How does a protein grip a greasy patch ringed with charges? It has to bury the hydrocarbon while leaving the charged groups with partners or with water. That is the problem posed by this largely helical site on a DUF2384 domain-containing protein from Alteromonadales, and our binder is a nanobody.

The target: MFNDIDKNDSLENWAKALSIPTQTVMYSIGLSFELSDLRNPVNKLLVKKRLRDIYALLNSVRTWFESDKECWTWFVSKQLPAFSPSTPSEIVRRYQDRGINGLYDWIEERKTGNFQ

The starting nanobody: DVQLVESGGGLVNPGGSLRLSCAASGRQEDIYAYGWFRQAPGKEREFVVAILLDPWTEDAVSLEGRFTISRDNAKNTVYLQINSLRPEDTAVYYCASVRLYPPGWDGGAKVTYYWGQGTLVTVSS

The predicted pose of the binder on its target:
Amino acid sequence: MFNDIDKNDSLENWAKALSIPTQTVMYSIGLSFELSDLRNPVNKLLVKKRLRDIYALLNSVRTWFESDKECWTWFVSKQLPAFSPSTPSEIVRRYQDRGINGLYDWIEERKTGNFQ
Amino acid sequence: DVQLVESGGGLVNPGGSLRLSCAASGRQEDIYAYGWFRQAPGKEREFVVAILLDPWTEDAVSLEGRFTISRDNAKNTVYLQINSLRPEDTAVYYCASVRLYPPGWDGGAKVTYYWGQGTLVTVSS
Repeated sequence: MFNDIDKNDSLENWAKALSIPTQTVMYSIGLSFELSDLRNPVNKLLVKKRLRDIYALLNSVRTWFESDKECWTWFVSKQLPAFSPSTPSEIVRRYQDRGINGLYDWIEERKTGNFQ
Repeated sequence: DVQLVESGGGLVNPGGSLRLSCAASGRQEDIYAYGWFRQAPGKEREFVVAILLDPWTEDAVSLEGRFTISRDNAKNTVYLQINSLRPEDTAVYYCASVRLYPPGWDGGAKVTYYWGQGTLVTVSS
């Protein structure tokens, strides 16, 4: 699905593939760690989990876009009216796992029509 | 809130093994990981091992291979297995739960630790 990002890729590989700062990736996936906090193995483990969860979410809509960067732009910039409105990234930041689940529900409704 | 009670500490000979338990009770929503830390006299608290509570992954990280973490979700209990015990492993061992705070106005979650009371492990020299 993604050409330059794998489900197990590091924060740095995401940043490189998307041509954005590492801290911007961190913030966009809903976490507020400083990069120095990643010396802590627990923080690294949590970042790895969040990256896999966001990869899966983005992969579920990847075919809606022509490129990885367009998919990412949707994630960080497209305001979704159903969410008052909010971008997918803002929903994840505000609601964490519940936000990710809400986005999956919204995605499934879009794939099957408006009245779901 | 979550409450953590460690047990299993004691006096043990070098080369031995010990299994510590951490019983969790109370609200466990928003807990992303459990970990074990230790503090020897006069030293700062040090990371030992952690495990994610994600059903999709068995990801764990340890200070070194002689420390193994496992969990029993039915009992809400996390275990630390310490093998090949050395005198320098003498410390108070703390269980910790790891939460991600919901973001505030500026967004982004950060980590908060909740600690148990600790259990003392003494390895004779």

Every structure here is computed, and every change in binding is a prediction rather than a measurement. Numbering runs sequentially along each chain, not by an antibody scheme. Mutations are always in the binder, and each round is judged against the running best, initially the starting design.

What does Ala109Tyr do in CDR3, where alanine rests on the target's Gln96 and makes backbone hydrogen bonds with its Gly30 and Ser32? Predicted affinity holds about level. Tyrosine keeps the backbone pairing and the Gln96 contact, suggesting that the main chain does much of the work.

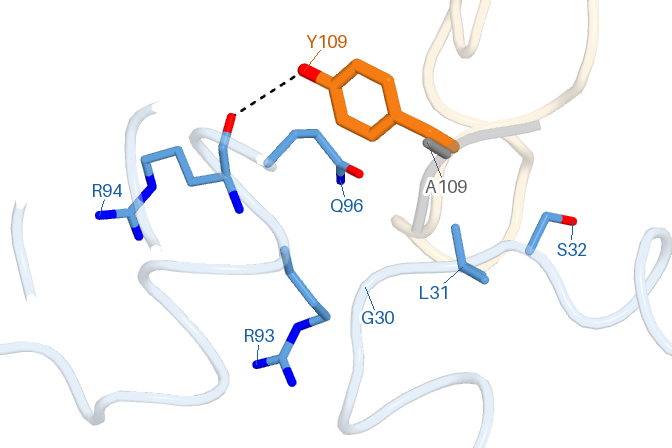
Ala109Tyr near the target's Gly30, Ser32 and Gln96, with the old side chain gray, the new one orange and target residues blue. Dashes in these pictures mark polar contacts in a single prediction; only those that persist from model to model count as bonds in the text.

In CDR1, Tyr32 lies against the target's Leu46, Lys49 and Asp97, hydrogen-bonding to the last. What follows from Tyr32Phe? The modelled interaction is essentially unchanged. The ring keeps its packing without the hydrogen bond, so the hydroxyl seems to add little.

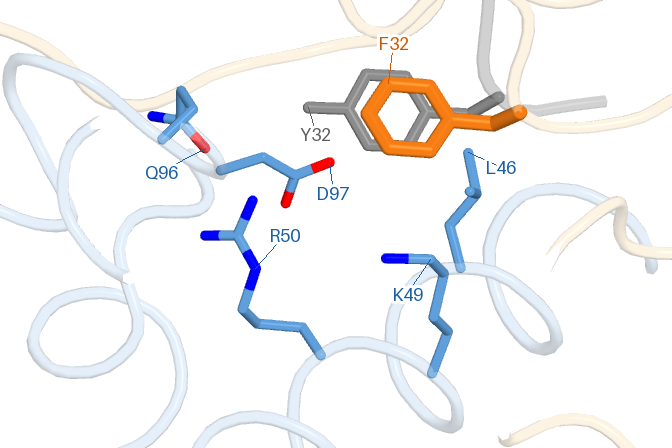
Tyr32Phe with the target's Leu46, Lys49 and Asp97.

What about Asp30Ser/Tyr32Arg/Gly108Leu/Tyr113Arg? Besides Tyr32's contacts, this involves Asp30, grazing the target's Arg98, and hydrogen bonds from Gly108's backbone to its Ser32 and from Tyr113 to its Asn40. By the model, this design is far less likely to bind. It finds no reliable placement, so the contacts cannot tell us why.

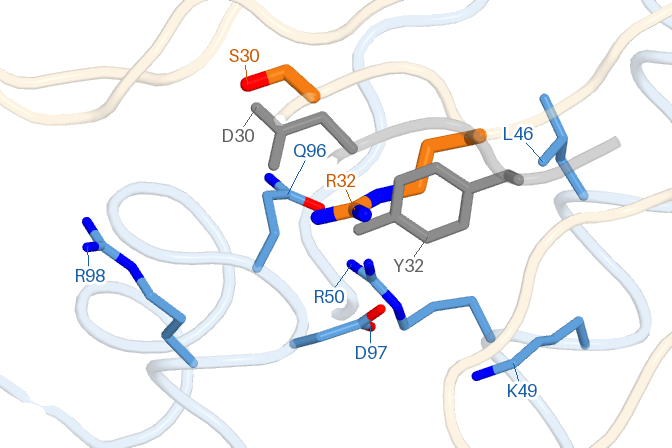
Tyr32Arg and Asp30Ser with the target's Lys49, Asp97 and Arg98.

How does Tyr32Gln fare, putting an amide where the ring meets the target's Leu46, Lys49 and Asp97? Predicted affinity is higher, and this becomes the running best. Glutamine holds on to Leu46 and the Asp97 hydrogen bond, while the binder's Leu100 gains the target's Phe33. A slimmer polar side chain may suit this charged edge better than either ring.

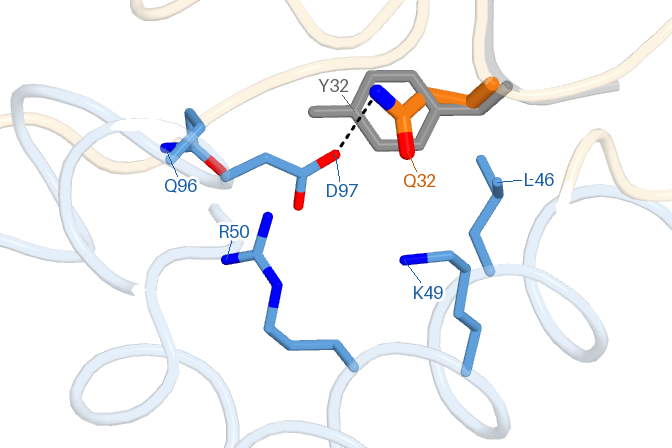
Tyr32Gln with the target's Leu46, Lys49 and Asp97.

Trp105 in CDR3 leans on the target's Arg94. What happens with Trp105Leu? The design is about as likely to bind, by the model. Leucine makes no lasting contact, so that packing appears dispensable.

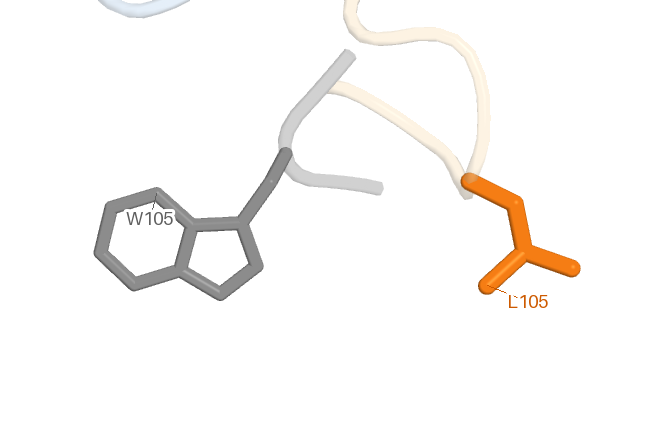
Trp105Leu, with the old binder overlaid on the new pose and no target residue near enough to draw.

Asp54 in CDR2 touches the target's Lys49 but sits near the like charge of its Asp53. Where does Asp54Phe take us? The modelled interaction gets weaker. Phenylalanine still touches Lys49 and removes the like charge, but an acid probably suits a neighborhood that also includes the target's Arg52.

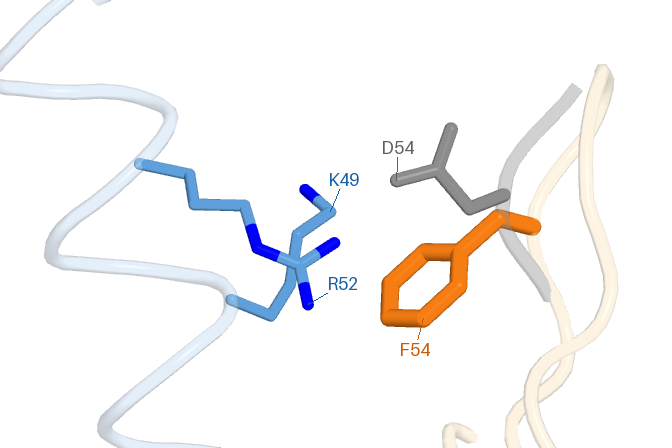
Asp54Phe with the target's Lys49 and Arg52.

And Asp59Asn/Pro102Trp/Asp106Glu/Gly108Ser? Asp59 forms a salt bridge with the target's Arg52, Pro102 skims its Arg93 and Arg94, and Asp106 and Gly108 make backbone-involving hydrogen bonds with its Tyr27 and Ser32. Predicted affinity is lower. Trp102 meets Arg94 and Ser108 meets Ser32, but the salt bridge and both hydrogen bonds disappear. Losing the charge pair is a plausible cause, though it is not isolated.

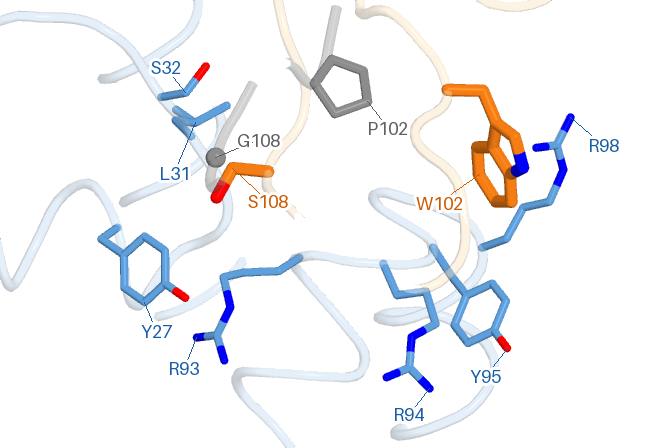
Pro102Trp and Gly108Ser with the target's Ser32, Arg93 and Arg94, the old binder overlaid on the new pose.

What comes of Val111Tyr, where CDR3's valine sits against the target's Phe33? The design is less likely to bind, by the model. Tyrosine keeps Phe33 and reaches the target's Leu46, but the binder's Leu100 loses both Leu31 and Phe33. The ring seems to crowd out a neighbor.

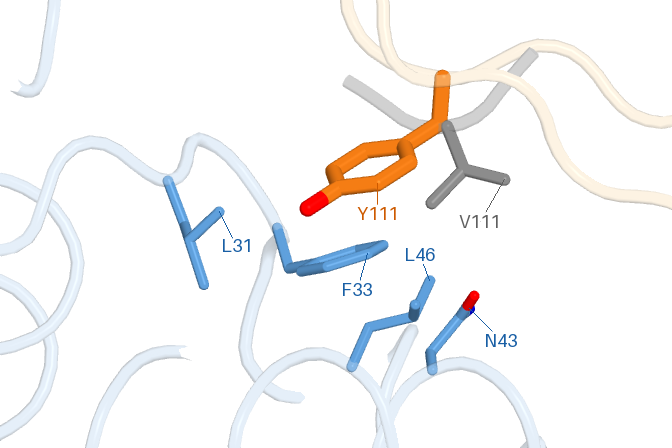
Val111Tyr with the target's Leu31, Phe33 and Leu46.

Leu100 itself nestles against the target's Leu31 and Phe33. What does Leu100Asn bring? The modelled interaction weakens. Asparagine only brushes the target's Arg50 and Gln96. Since it is similar in size to leucine, the likely problem is polarity in a greasy spot.

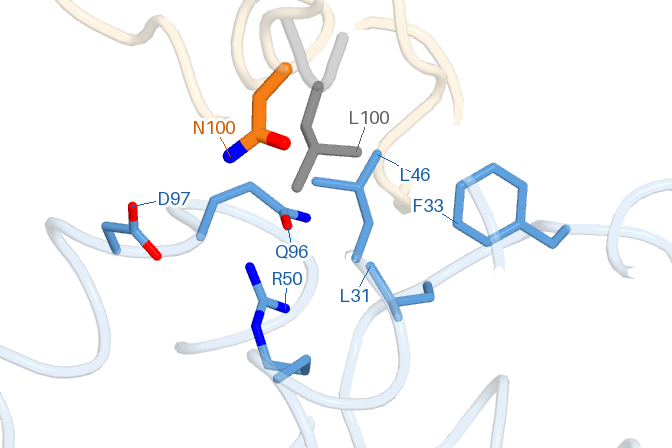
Leu100Asn with the target's Leu31, Phe33, Arg50 and Gln96.

How about Ala50Met/Leu52Tyr/Pro103Asn/Asp106Tyr? In CDR2, Ala50 just reaches the target's Val42 and Leu45, and Leu52 covers its Leu45 and Lys49. Pro103 has no steady partner, while Asp106 hydrogen-bonds with the target's Tyr27. Predicted affinity is much lower. Met50 and Tyr52 add packing along the helix, yet the Tyr27 bond goes, as do the binder's contacts from Val61 to Pro41 and from Leu100 to Phe33. The extra bulk may shift the whole fit, but no single mutation can be blamed.

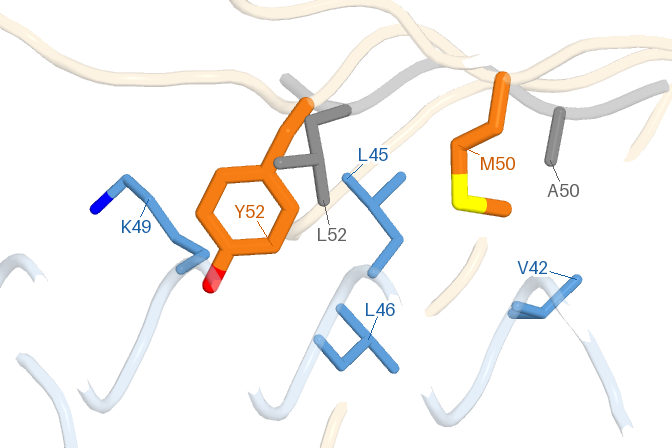
Leu52Tyr and Ala50Met with the target's Val42, Leu45, Leu46 and Lys49.

What does Ile51Tyr change, given that this CDR2 isoleucine grazes the target's Leu45? Predicted affinity stays about the same. Tyrosine finds no steady partner, so this side chain probably lies outside the working interface.

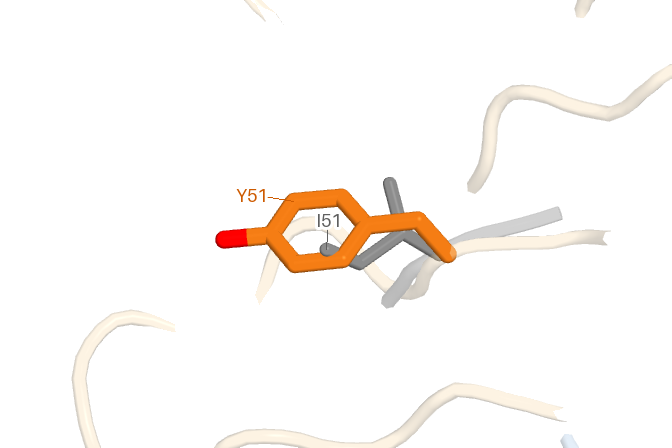
Ile51Tyr, with no target residue close enough to draw.

Ala109 still pairs its backbone with the target's Gly30 and Ser32 and touches Gln96. What is the effect of Ala109Glu? The modelled interaction gets weaker, and glutamate keeps none of these contacts. Tyrosine was tolerated earlier, so charge is a likelier cause than size.

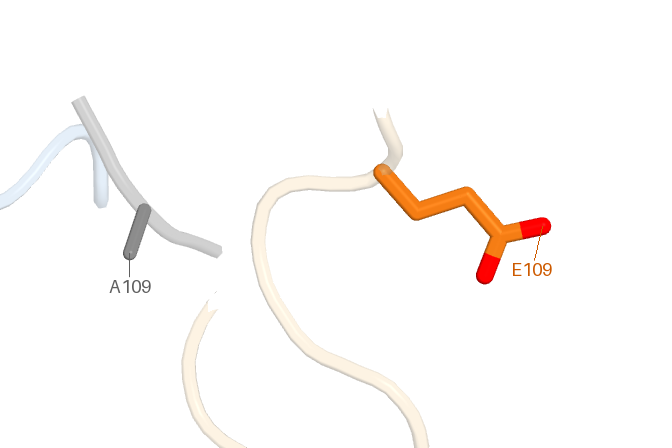
Ala109Glu, with the old binder overlaid on the new pose and no target residue within drawing range.

What should we expect from Ala33Ile/Gly104Pro/Gly107Leu/Gly108Ser? Ala33 in CDR1 and Gly104 have no steady contacts, Gly107 skims the target's Ser32 and Arg93, and Gly108's backbone bonds to that serine. By the model, this design is more likely to bind, and it becomes the running best. Ile33 packs against the target's Val42, Leu45 and Leu46, while the new CDR3 residues make no lasting contact. Covering that hydrophobic face is an appealing explanation, but replacing glycines may also stiffen the loop, and the effects are not separated.

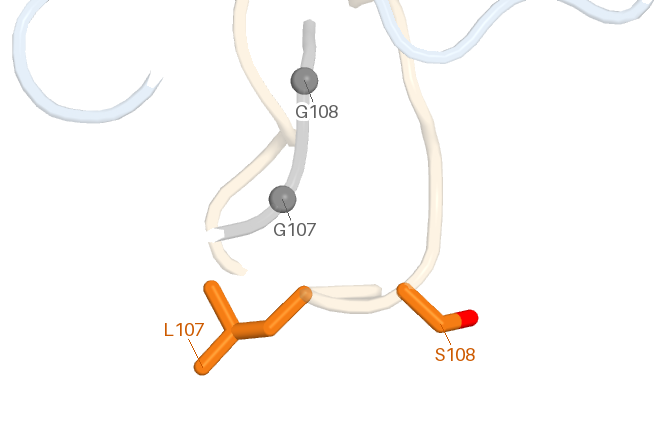
Gly108Ser and Gly107Leu, with the old binder overlaid on the new pose and no target residue near enough to show.

Tyr113 in CDR3 now only brushes the target's Asn40 and Val42. What does Tyr113Asp do? Predicted affinity falls sharply. Aspartate has no steady contact, and the binder's Arg27 ends up near the target's Arg98. So faint a lost contact hardly explains the drop; perhaps the ring supports the loop's shape.

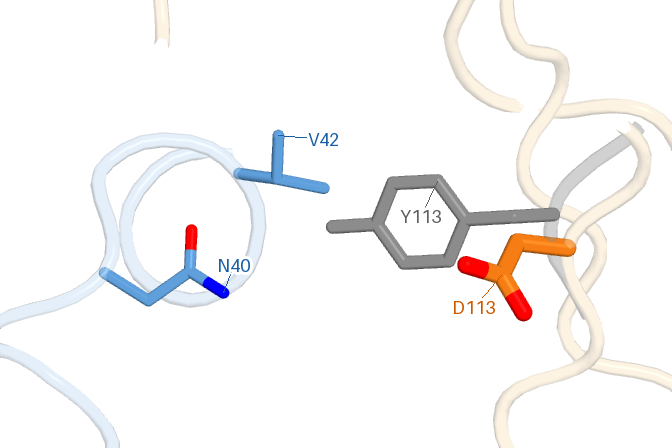
Tyr113Asp with the target's Asn40 and Val42.

What of Asp30Tyr/Lys110Thr/Val111Ser/Tyr113Phe? Asp30 now pairs with the target's Arg98. Lys110 pairs with its Asp37, bonds to Ser32's backbone and, like Val111, lies on Phe33, while Tyr113 skims Asn40 and Val42. The modelled interaction gets far weaker. Thr110 bonds to Ser32 and Phe113 meets Val42, but both salt bridges vanish, and positions 110 and 111 let go of Phe33. Any of these losses could contribute.

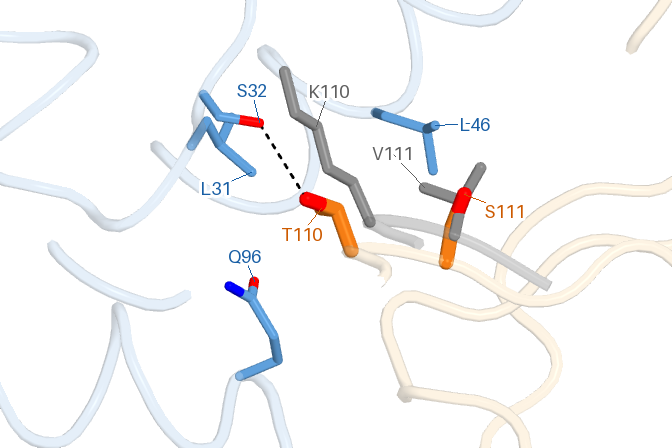
Lys110Thr and Val111Ser with the target's Leu31, Ser32 and Leu46, the old binder overlaid on the new pose.

How does Ile51Val/Asp54Glu/Lys110Val/Tyr113Arg compare? Ile51 grazes the target's Leu45, Asp54 now pairs with its Arg52, Lys110 holds its Ser32, Phe33 and Asp37, and Tyr113 brushes its Asn40 and Val42. The design is much less likely to bind, by the model. Glu54 switches to the target's Lys49 and Arg113 bonds to its Asn43, but Val110 scarcely reaches Ser32. Losing the lysine may matter, although Tyr113 is again replaced alongside it.

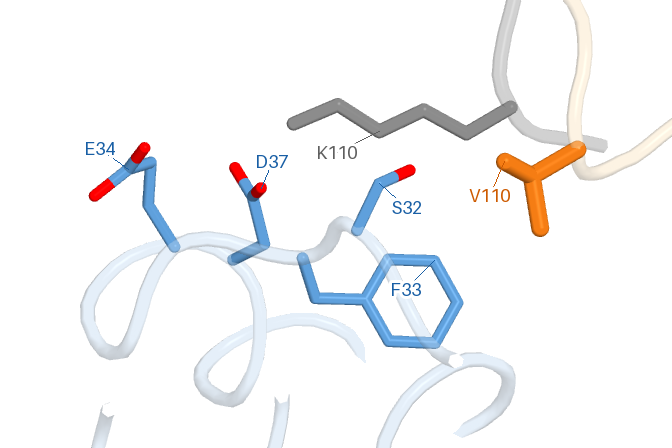
Lys110Val with the target's Ser32, Phe33 and Asp37.

Val98 in CDR3 rests on the target's Val42. What happens with Val98Phe? Predicted affinity is far lower. The ring still touches Val42, but the binder's Gln32 loses Leu46 and Asp97, and its Asp30 loses Arg98. The larger side chain apparently pries CDR1 away.

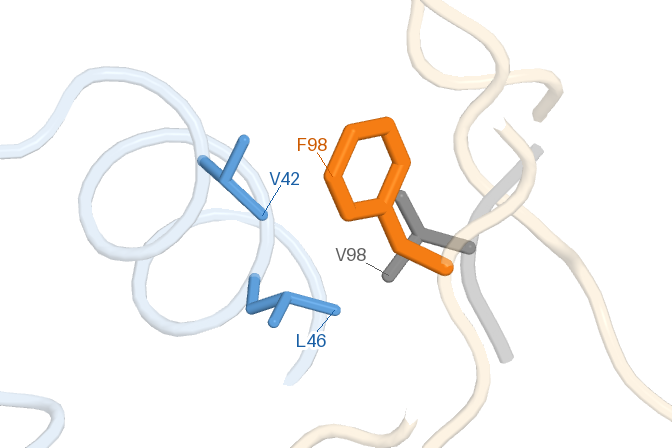
Val98Phe with the target's Val42 and Leu46.

The best design overall therefore carries Tyr32Gln/Ala33Ile/Gly104Pro/Gly107Leu/Gly108Ser. Its modelled interface is confident, and its predicted affinity is far higher than the starting design's.

Its sequence: DVQLVESGGGLVNPGGSLRLSCAASGRQEDIQIYGWFRQAPGKEREFVVAILLDPWTEDAVSLEGRFTISRDNAKNTVYLQINSLRPEDTAVYYCASVRLYPPPWDLSAKVTYYWGQGTLVTVSS

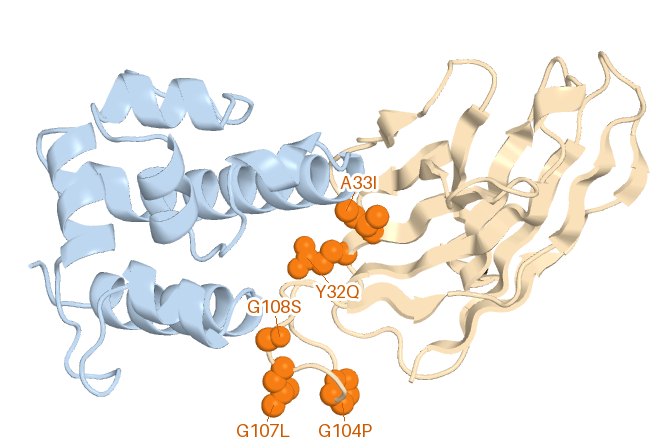
The final complex, with the target pale blue, the binder pale orange and side chains that differ from the start as orange spheres.

So what does this target want? The predictions favor close-fitting hydrophobic side chains at the center. The binder's Ile33, Val98 and framework Phe47 and Val61 cover the target's Pro41, Val42, Leu45 and Leu46, while Leu100 and Val111 meet the patch around its Phe33.

At the rim, they favor polar partners: Gln32 for the target's Asp97, and acids at 54 and 59 for its Arg52 and Lys48. Asp30 facing Arg98 and Lys110 facing Asp37 also look worth keeping, though they, like Asp59, change only in combination. Tyr113 seems worth retaining despite its faint contacts, whereas positions 51 and 105 tolerate the substitutions tried singly. The predictions disfavor aromatic rings at 54, 98 or 111, a polar amide at 100, and acids at 109 or 113.